# Substitutions in a minibinder against the deamidase CheD 2

The target was the probable chemoreceptor glutamine deamidase CheD 2 from Anaeromyxobacter dehalogenans, possibly a single domain of it.

Target sequence: MSLVTVGIGDLAVTGDPRAVIVTHGLGSCIALVAWDPGLRVGGMLHFQLPASALSPERALDAPGTFADTGIPLLFHRLYARGCRKEALVVKAAGGGSFNDRGGAFDIGRRNHAAMWRILRHARVAVVAEDVGGSRSRTVRLFLDSGRVTVQSGDQVAPL

Starting minibinder, 80 residues: MSEDEKAEKVLDEFVFLLGALVAGNSQDFSEDELREIAEEVIRDAKDDGDFVERLAKKLGISEEEAKIGLKFLKHFRRDQ

Structure prediction before any mutation:
Amino acid sequence: MSLVTVGIGDLAVTGDPRAVIVTHGLGSCIALVAWDPGLRVGGMLHFQLPASALSPERALDAPGTFADTGIPLLFHRLYARGCRKEALVVKAAGGGSFNDRGGAFDIGRRNHAAMWRILRHARVAVVAEDVGGSRSRTVRLFLDSGRVTVQSGDQVAPL
Amino acid sequence: MSEDEKAEKVLDEFVFLLGALVAGNSQDFSEDELREIAEEVIRDAKDDGDFVERLAKKLGISEEEAKIGLKFLKHFRRDQ
């Protein structure tokens, strides 16, 4: 087993069947996971904020930080491995709220909305999600199978 | 892959990025409209500054966002 850790604003793509891509500490951040079952290539993006307009300089240096730059970059990396958009199985987790539900200050909700707007525009379906609430999550993608698990505390569930 | 196929793949990825950049804006662009705008700006821009100005105006995004678009386009081209 080979652990590939994805931090905040980071992404990874691999076809190594021994790999497990993992990201920790998903509060209001979202992990976006994509798997090509035919090529057995998978990727994960951990984005923190919905829009690059919040910090254009950061978007140039760390494009995975934002949904609108990170999501196209994740797909670019998958395409470089031969994946096609139509073959990818896409799942998401995170986007928690840790304040009163005050709308504009709910970064988790805004991240989730941005993700859906971007993916809908790109005609990419999300087949499973574990989003919202007020829990911290760890997400794993197992390259030997394409399985995705979400851990919160000592509970682990398939996604 | 032929040069035409590489160029088309780059354009497809650029259009994906442009769609993502405008997703939060009040203006609604179809994939076909974004492709047409992308092709026009790529064809007509005289330099990087002109590219940024034209893209920002046509999409209703800031010049900072358009600079991000240009950098990604260059990145996609280098990866081909």
């Amino acid at each position: 087993m080979s652990l590939v850790t994805v931090g905040i604003g980071d992404l990874a793509v691999t076809g190594d069947p021994r790999a497990v891509i993992v990201t920790h500490g998903l509060g209001s951040c979202i992990a976006l996971v994509a798997w090509d079952p035919g090529l057995r290539v998978g990727g994960m993006l951990h984005f923190q904020l919905p829009a690059s307009a919040l910090s254009p300089e950061r978007a140039l240096d760390a494009p995975g930080t934002f949904a609108d730059t990170g999501i196209p970059l994740l797909f670019h990396r998958l395409y470089a491995r031969g994946c096609r958009k139509e073959a990818l199985v896409v799942k998401a987790a995170g986007g928690g709220s840790f304040n009163d539900r005050g709308g504009a200050f709910d970064i988790g909700r805004r991240n989730h909305a941005a993700m859906w707007r971007i993916l809908r525009h790109a005609r990419v379906a999300v087949v499973a999600e574990d989003v919202g609430g007020s829990r911290s999550r760890t997400v794993r993608l197992f390259l030997d199978s394409g399985r995705v698990t979400v851990q919160s505390g000592d509970q682990v569930a398939p996604l | 892959m032929s040069e035409d196929e590489k160029a088309e793949k780059v354009l497809d990825e650029f259009v994906f990025l442009l769609g993502a950049l405008v997703a939060g804006n009040s203006q609604d662009f179809s994939e076909d409209e974004l492709r047409e705008i992308a092709e026009e700006v790529i064809r007509d821009a005289k330099d990087d500054g002109d590219f940024v100005e034209r893209l920002a105006k046509k999409l209703g995004i800031s010049e900072e966002e358009a600079k991000i678009g240009l950098k990604f386009l260059k990145h996609f081209r280098r990866d081909q």

All structures and outcomes here were computed predictions, and none was measured in a laboratory.

The site was largely helical. Binder helix 1 laid Phe16, Leu17 and Ala20 on a mostly nonpolar target patch around Ile71, Pro72, Phe75, Ile118 and Ala122, bordered by Arg117 and His121. Binder helix 4 ran along the target's Pro56, Leu60, Pro63 and Thr69, and both helices reached its His76. Each variant was made from, and compared with, the parent sequence, meaning the best design up to that point.

## 1. Leu17 to Tyr and Ala23 to Tyr

With Leu17 to Tyr and Ala23 to Tyr, both in helix 1, the variant was predicted to bind far more weakly. Tyr17 rested on target Pro72 as leucine had. Tyr23 kept alanine's contacts with target Arg117 and Ile118, but traded a backbone hydrogen bond to Arg117 for a bond to the backbone of target Ala114.

Nearby, binder Phe16 lost target Ile71 and binder Ala20 lost Pro72. The added bulk may have unseated the helix, though neither ring was tested alone. Both substitutions were dropped.

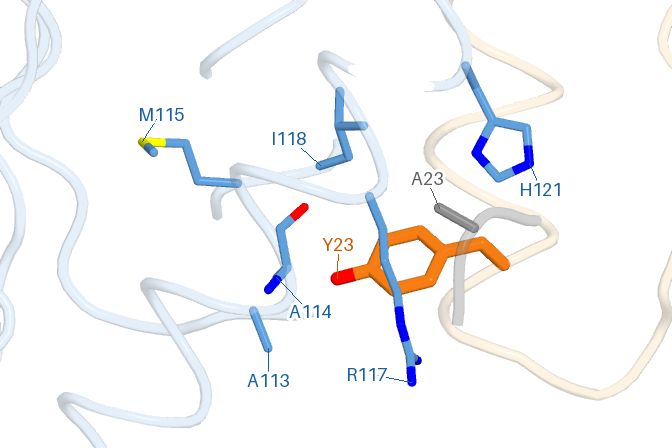
Ala23 to Tyr, with the old side chain in gray, the new one in orange and target residues, including Ala114, Arg117, Ile118 and His121, in blue. Each close-up shows one of several predicted models, with close polar atoms joined by dashes; the description keeps to bonds found in a majority of the models.

## 2. Lys9 to Met and Phe29 to Gln

Lys9 to Met in helix 1 and Phe29 to Gln in the following loop left predicted binding about the same. Either side chain at position 9 only grazed target Tyr79. Position 29 held its hydrogen bond to target His121 through the backbone, which probably explained why the ring was dispensable. The parent sequence stayed as it was.

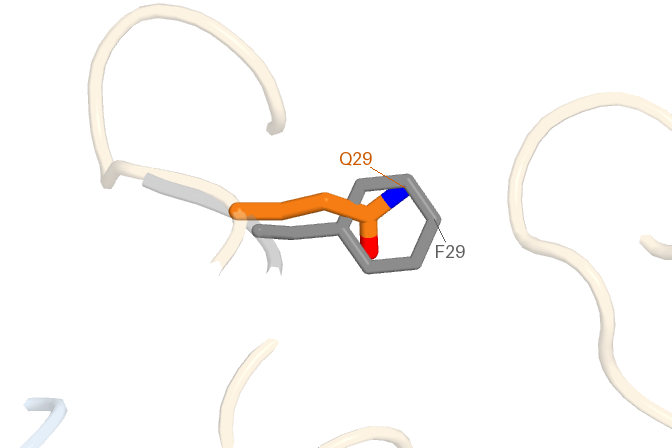
Phe29 to Gln, with no target residue near enough to be drawn.

## 3. Phe16 to Lys and Phe29 to Leu

The variant combining Phe16 to Lys in helix 1 with Phe29 to Leu in the loop was predicted to bind much more weakly. It could not be placed on the target with confidence, so its contacts were uncertain.

In the parent sequence, Phe16 sat among target Ile71, Pro72, Phe75 and Ala122, a poor setting for a charge. Since position 29 had tolerated glutamine, lysine was the likelier cause, although it was not isolated. Neither substitution was kept.

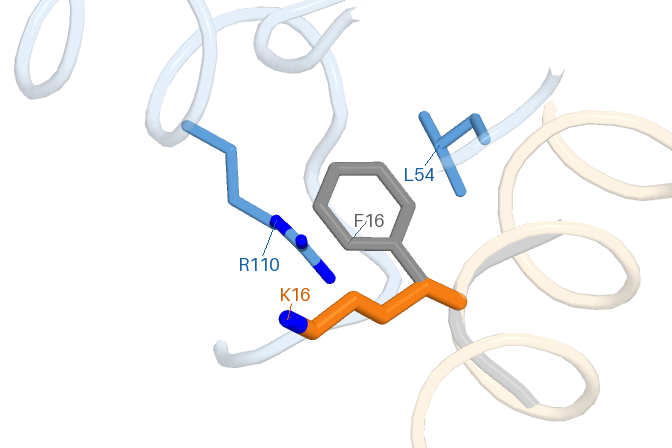
Phe16 to Lys, with the old binder laid onto the new pose and target Leu54 and Arg110 drawn.

## 4. Ala23 to Val and Glu64 to Ala

Ala23 to Val in helix 1 and Glu64 to Ala in helix 4 gave a variant predicted to bind more tightly. Val23 lost the backbone hydrogen bond to target Arg117, but still lay against Arg117 and Ile118 and now reached His121. Ala64 touched target Pro56 as glutamate had, and binder Phe72 picked up target Leu73.

Valine may have filled a small gap, while alanine may have spared a charge from lying beside a proline ring. Their effects could not be separated, and both entered the parent sequence.

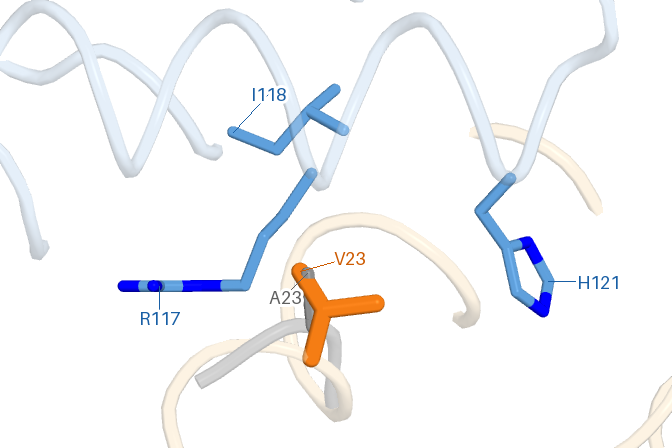
Ala23 to Val beside target Arg117, Ile118 and His121.

## 5. Glu36 to Lys and Arg77 to Glu

Two charge reversals, Glu36 to Lys in helix 2 and Arg77 to Glu in helix 4, made little difference to predicted binding. Neither position had a stable contact with the target before or after, so the charges presumably faced solvent. They were not carried forward.

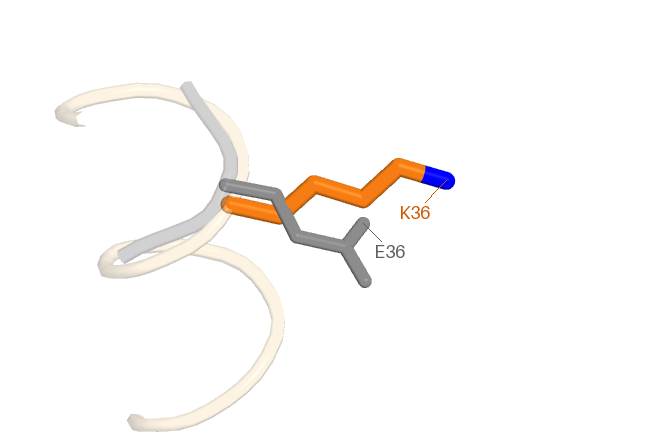
Glu36 to Lys, with no target residue within drawing range.

## 6. Gly19 to Gln and Leu21 to Lys

After Gly19 to Gln and Leu21 to Lys in helix 1, the design was predicted to bind more weakly. Both original residues had only skimmed the target. Gln19 now leaned on target His121, while Lys21 formed a hydrogen bond to target Ser52 and a salt bridge with Asp68.

However, binder Phe29 lost its backbone bond to His121, and Phe16 lost target Ile71. The new polar contacts may not have repaid those losses and the cost of shedding water. The variant was set aside.

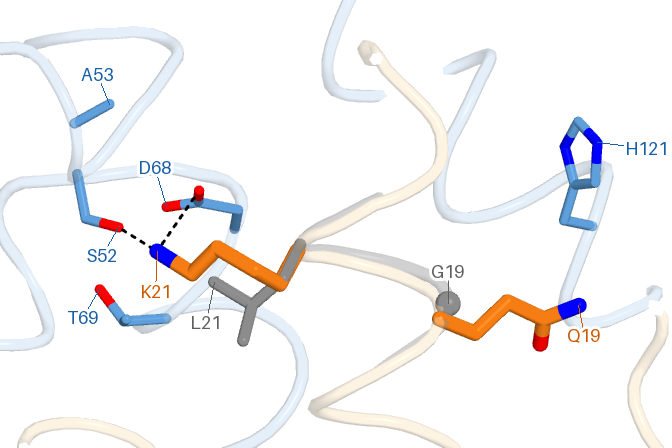
Leu21 to Lys and Gly19 to Gln with target Ser52, Ala53, Asp68, Thr69 and His121.

## 7. Gly19 to Tyr

Gly19 to Tyr alone produced a variant predicted to bind more weakly. The ring settled against target His121 and hydrogen-bonded to Arg117, but binder Val23 and Phe29 both lost their hold on His121, and Ala20 left target Pro72.

Both larger residues tried at position 19 thus coincided with loss of the Phe29 bond, suggesting that glycine left room for the histidine to meet the binder loop. Gly19 was retained.

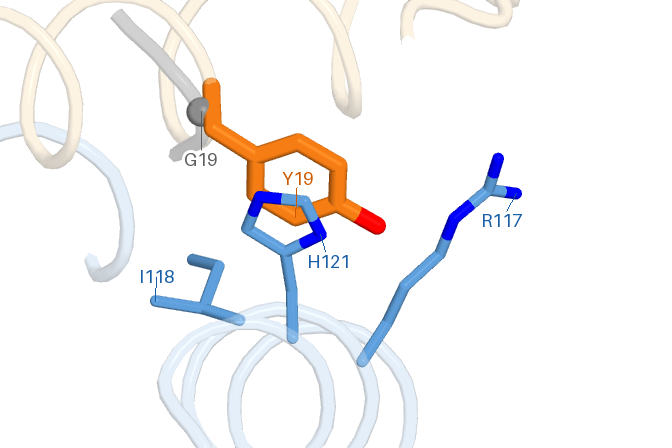
Gly19 to Tyr near target Arg117, Ile118 and His121.

## 8. Phe16 to Trp and Glu31 to Gln

Carrying Phe16 to Trp in helix 1 and Glu31 to Gln in helix 2, this variant was predicted to bind more weakly. Trp16 kept phenylalanine's partners and added target Ile118 and Tyr79, with a hydrogen bond to the latter. Gln31 hydrogen-bonded to target His121, which glutamate had hardly reached.

Binder Phe72 lost target Leu73, but the contacts did not clearly explain the outcome. The parent sequence was unchanged.

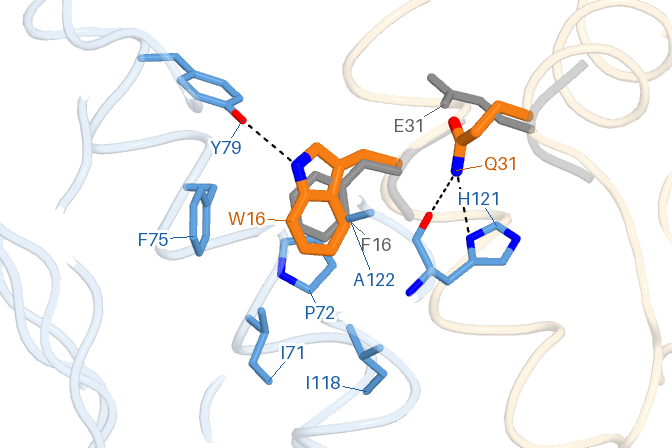
Phe16 to Trp and Glu31 to Gln among target Ile71, Pro72, Phe75, Tyr79, Ile118, His121 and Ala122.

## 9. Ser26 to Asn and Glu65 to Leu

With Ser26 to Asn in the loop and Glu65 to Leu in helix 4, the design was predicted to bind slightly more tightly. Position 26 made no lasting target contact in either form. Glu65 had touched target Ala53, and leucine extended that contact to Ser52.

A nonpolar side chain may have suited this surface a little better, but the small gain belonged to the pair. Both substitutions were carried forward.

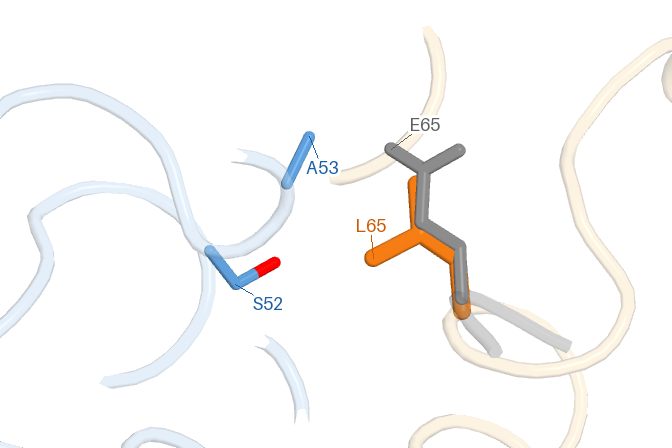
Glu65 to Leu beside target Ser52 and Ala53.

## 10. Glu13 to Ser and Val23 to Leu

Weaker binding was predicted for Glu13 to Ser together with Val23 to Leu, both in helix 1. Ser13 preserved the hydrogen bond and packing with target His76 but no longer reached Tyr79. Leu23 met the same target residues as valine: Arg117, Ile118 and His121.

Either the lost tyrosine contact or a poorer fit of the longer leucine could have been responsible. Neither substitution was adopted.

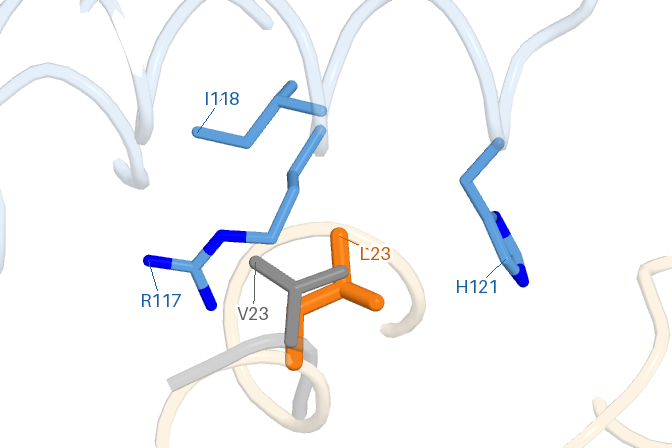
Val23 to Leu with target Arg117, Ile118 and His121.

## 11. Gln27 to Lys

The loop substitution Gln27 to Lys had no appreciable effect on predicted binding. Neither residue engaged the target consistently, so the added charge apparently found no partner. The parent sequence kept Gln27.

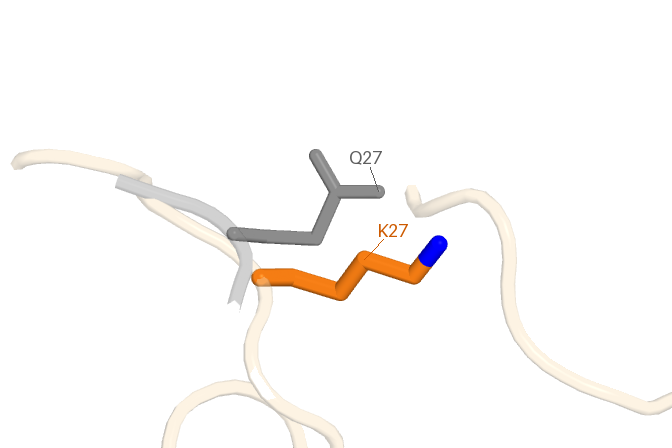
Gln27 to Lys, with no target residue close enough to show.

## 12. His75 to Ile

Changing His75 to Ile in helix 4 yielded a variant predicted to bind slightly more tightly. The binder's histidine had only brushed target Leu73 and His76, whereas isoleucine packed against His76.

No other contact changed, so the branched, nonpolar side chain plausibly offered the target's ring a better surface. Ile75 joined the parent sequence.

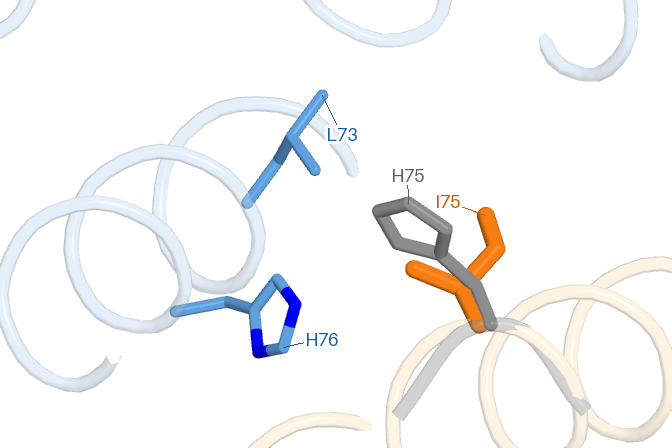
His75 to Ile next to target Leu73 and His76.

## 13. Asp47 to Asn

With Asp47 to Asn, in a loop, the variant was predicted to bind about as tightly as the parent sequence. Position 47 had no persistent target contact with or without its charge. Binder Lys9 came near the similarly charged target Arg84, at no evident cost. The substitution was not kept.

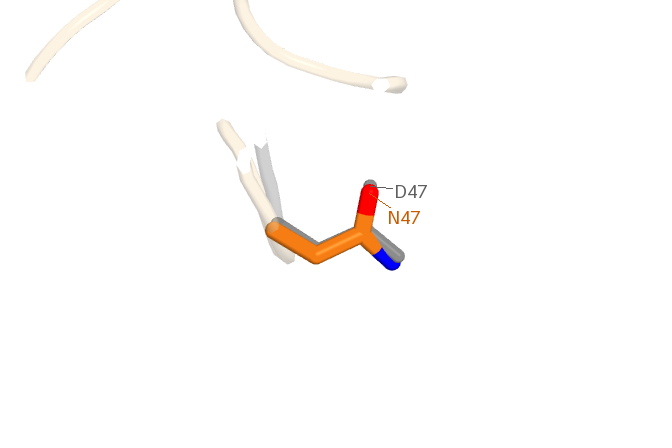
Asp47 to Asn, with no target residue near enough to appear.

## 14. Val23 to Asp and Phe72 to Asn

Val23 to Asp in helix 1 and Phe72 to Asn in helix 4 gave a design predicted to bind more weakly. Asp23 formed a salt bridge with target Arg117 but gave up Ile118 and His121. Asn72 lost the contacts that phenylalanine had made with target Pro63, Thr69 and Leu73, and binder Phe29 lost its backbone bond to His121.

The salt bridge apparently could not make up for the nonpolar packing removed from both helices. Both substitutions were discarded.

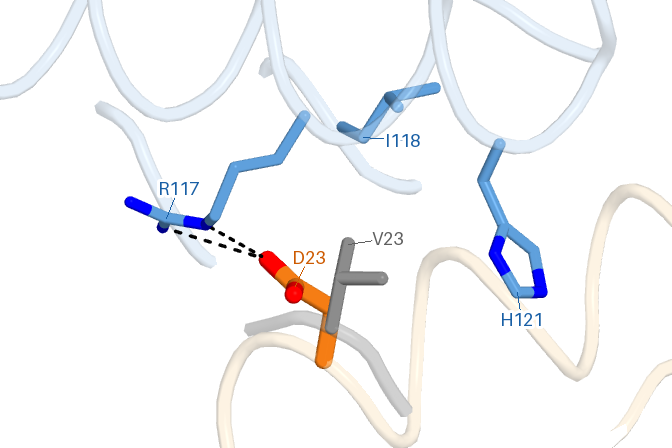
Val23 to Asp near target Arg117, Ile118 and His121.

## 15. Asn26 to Trp and Leu65 to Ser

Predicted binding was essentially unchanged by Asn26 to Trp in the loop and Leu65 to Ser in helix 4. Asn26 had grazed target Arg117 in this parent sequence, and tryptophan found no regular partner. Ser65 gave up target Ser52 and scarcely met Ala53, while binder Ile68 gained target Ala59.

This suggested that leucine's packing at position 65 was worth little or was easily compensated. The parent sequence stood.

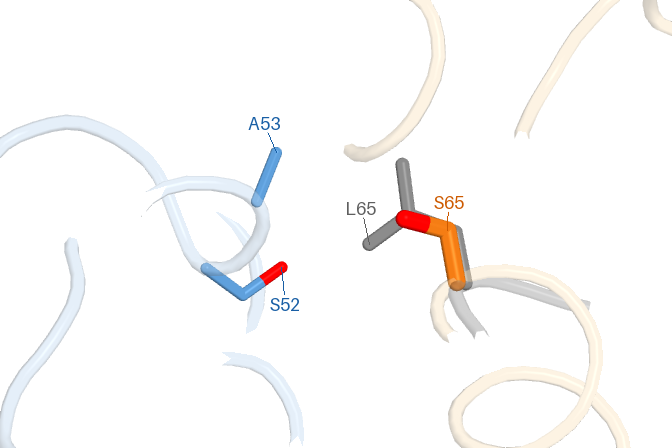
Leu65 to Ser beside target Ser52 and Ala53.

## 16. Val23 to Ile and Ile75 to Glu

The variant with Val23 to Ile in helix 1 and Ile75 to Glu in helix 4 was predicted to bind slightly more weakly. Ile23 kept valine's partners and restored the backbone hydrogen bond to target Arg117. Glu75 made only glancing contact with target Leu73, His76 and Arg77.

Loss of isoleucine's packing against His76 would fit variant 12, although a cost at position 23 could not be excluded. Neither substitution was retained.

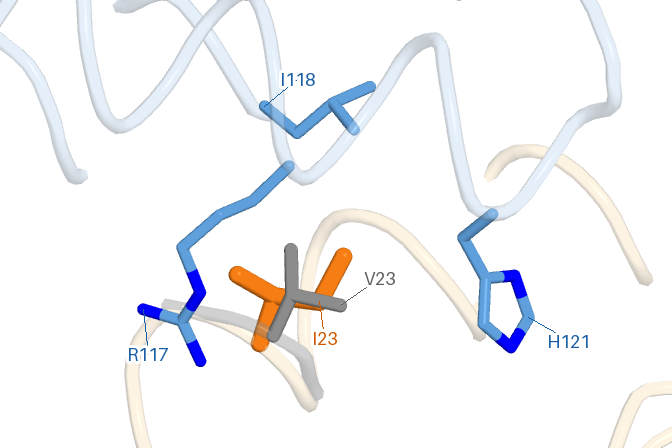
Val23 to Ile with target Arg117, Ile118 and His121.

## The final design

The best design was variant 12, which carried Ala23 to Val, Ser26 to Asn, Glu64 to Ala, Glu65 to Leu and His75 to Ile. It was predicted to bind far more tightly than the starting minibinder, and its interface was modelled with confidence.

Final sequence: MSEDEKAEKVLDEFVFLLGALVVGNNQDFSEDELREIAEEVIRDAKDDGDFVERLAKKLGISEALAKIGLKFLKIFRRDQ

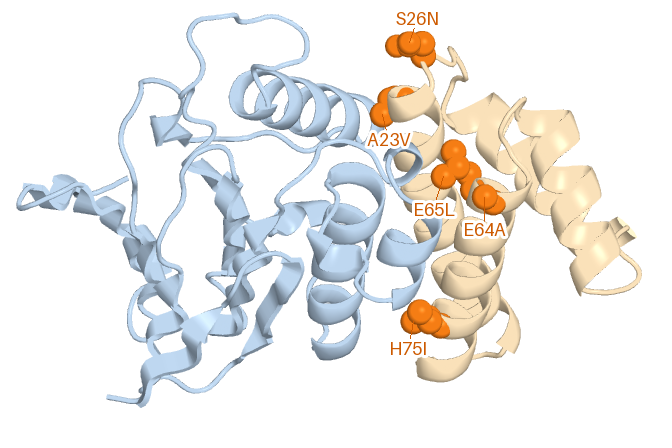
The whole final complex, with the target in pale blue, the binder in pale orange and side chains that differ from the start as orange spheres.

## What the target wanted from a binder

On binder helix 1, the predictions favored closely sized nonpolar side chains: Phe16 in the patch around target Pro72 and Phe75, Leu17 and Ala20 beside it, and Val23 against target Arg117, Ile118 and His121. Variants with larger or charged residues at positions 16 or 23 all fared worse, though each carried a second substitution. Glycine was favored at position 19, probably because it preserved the bond between the backbone of binder residue 29 and target His121.

On helix 4, the favored design placed Ala64, Ile68 and Lys71 along target Pro56 and Leu60, and the aromatic Phe72 over target Pro63, Thr69 and Leu73. It surrounded target His76 with packing from binder Ile75 and Phe76 and hydrogen bonds from Asp79 and, on helix 1, Glu13. Of these positions, only 75 was varied alone.

The predictions were largely indifferent to substitutions away from the interface. They disfavored variants that crowded helix 1, replaced the central nonpolar residues with polar ones, or gained hydrogen bonds and salt bridges at the expense of existing packing.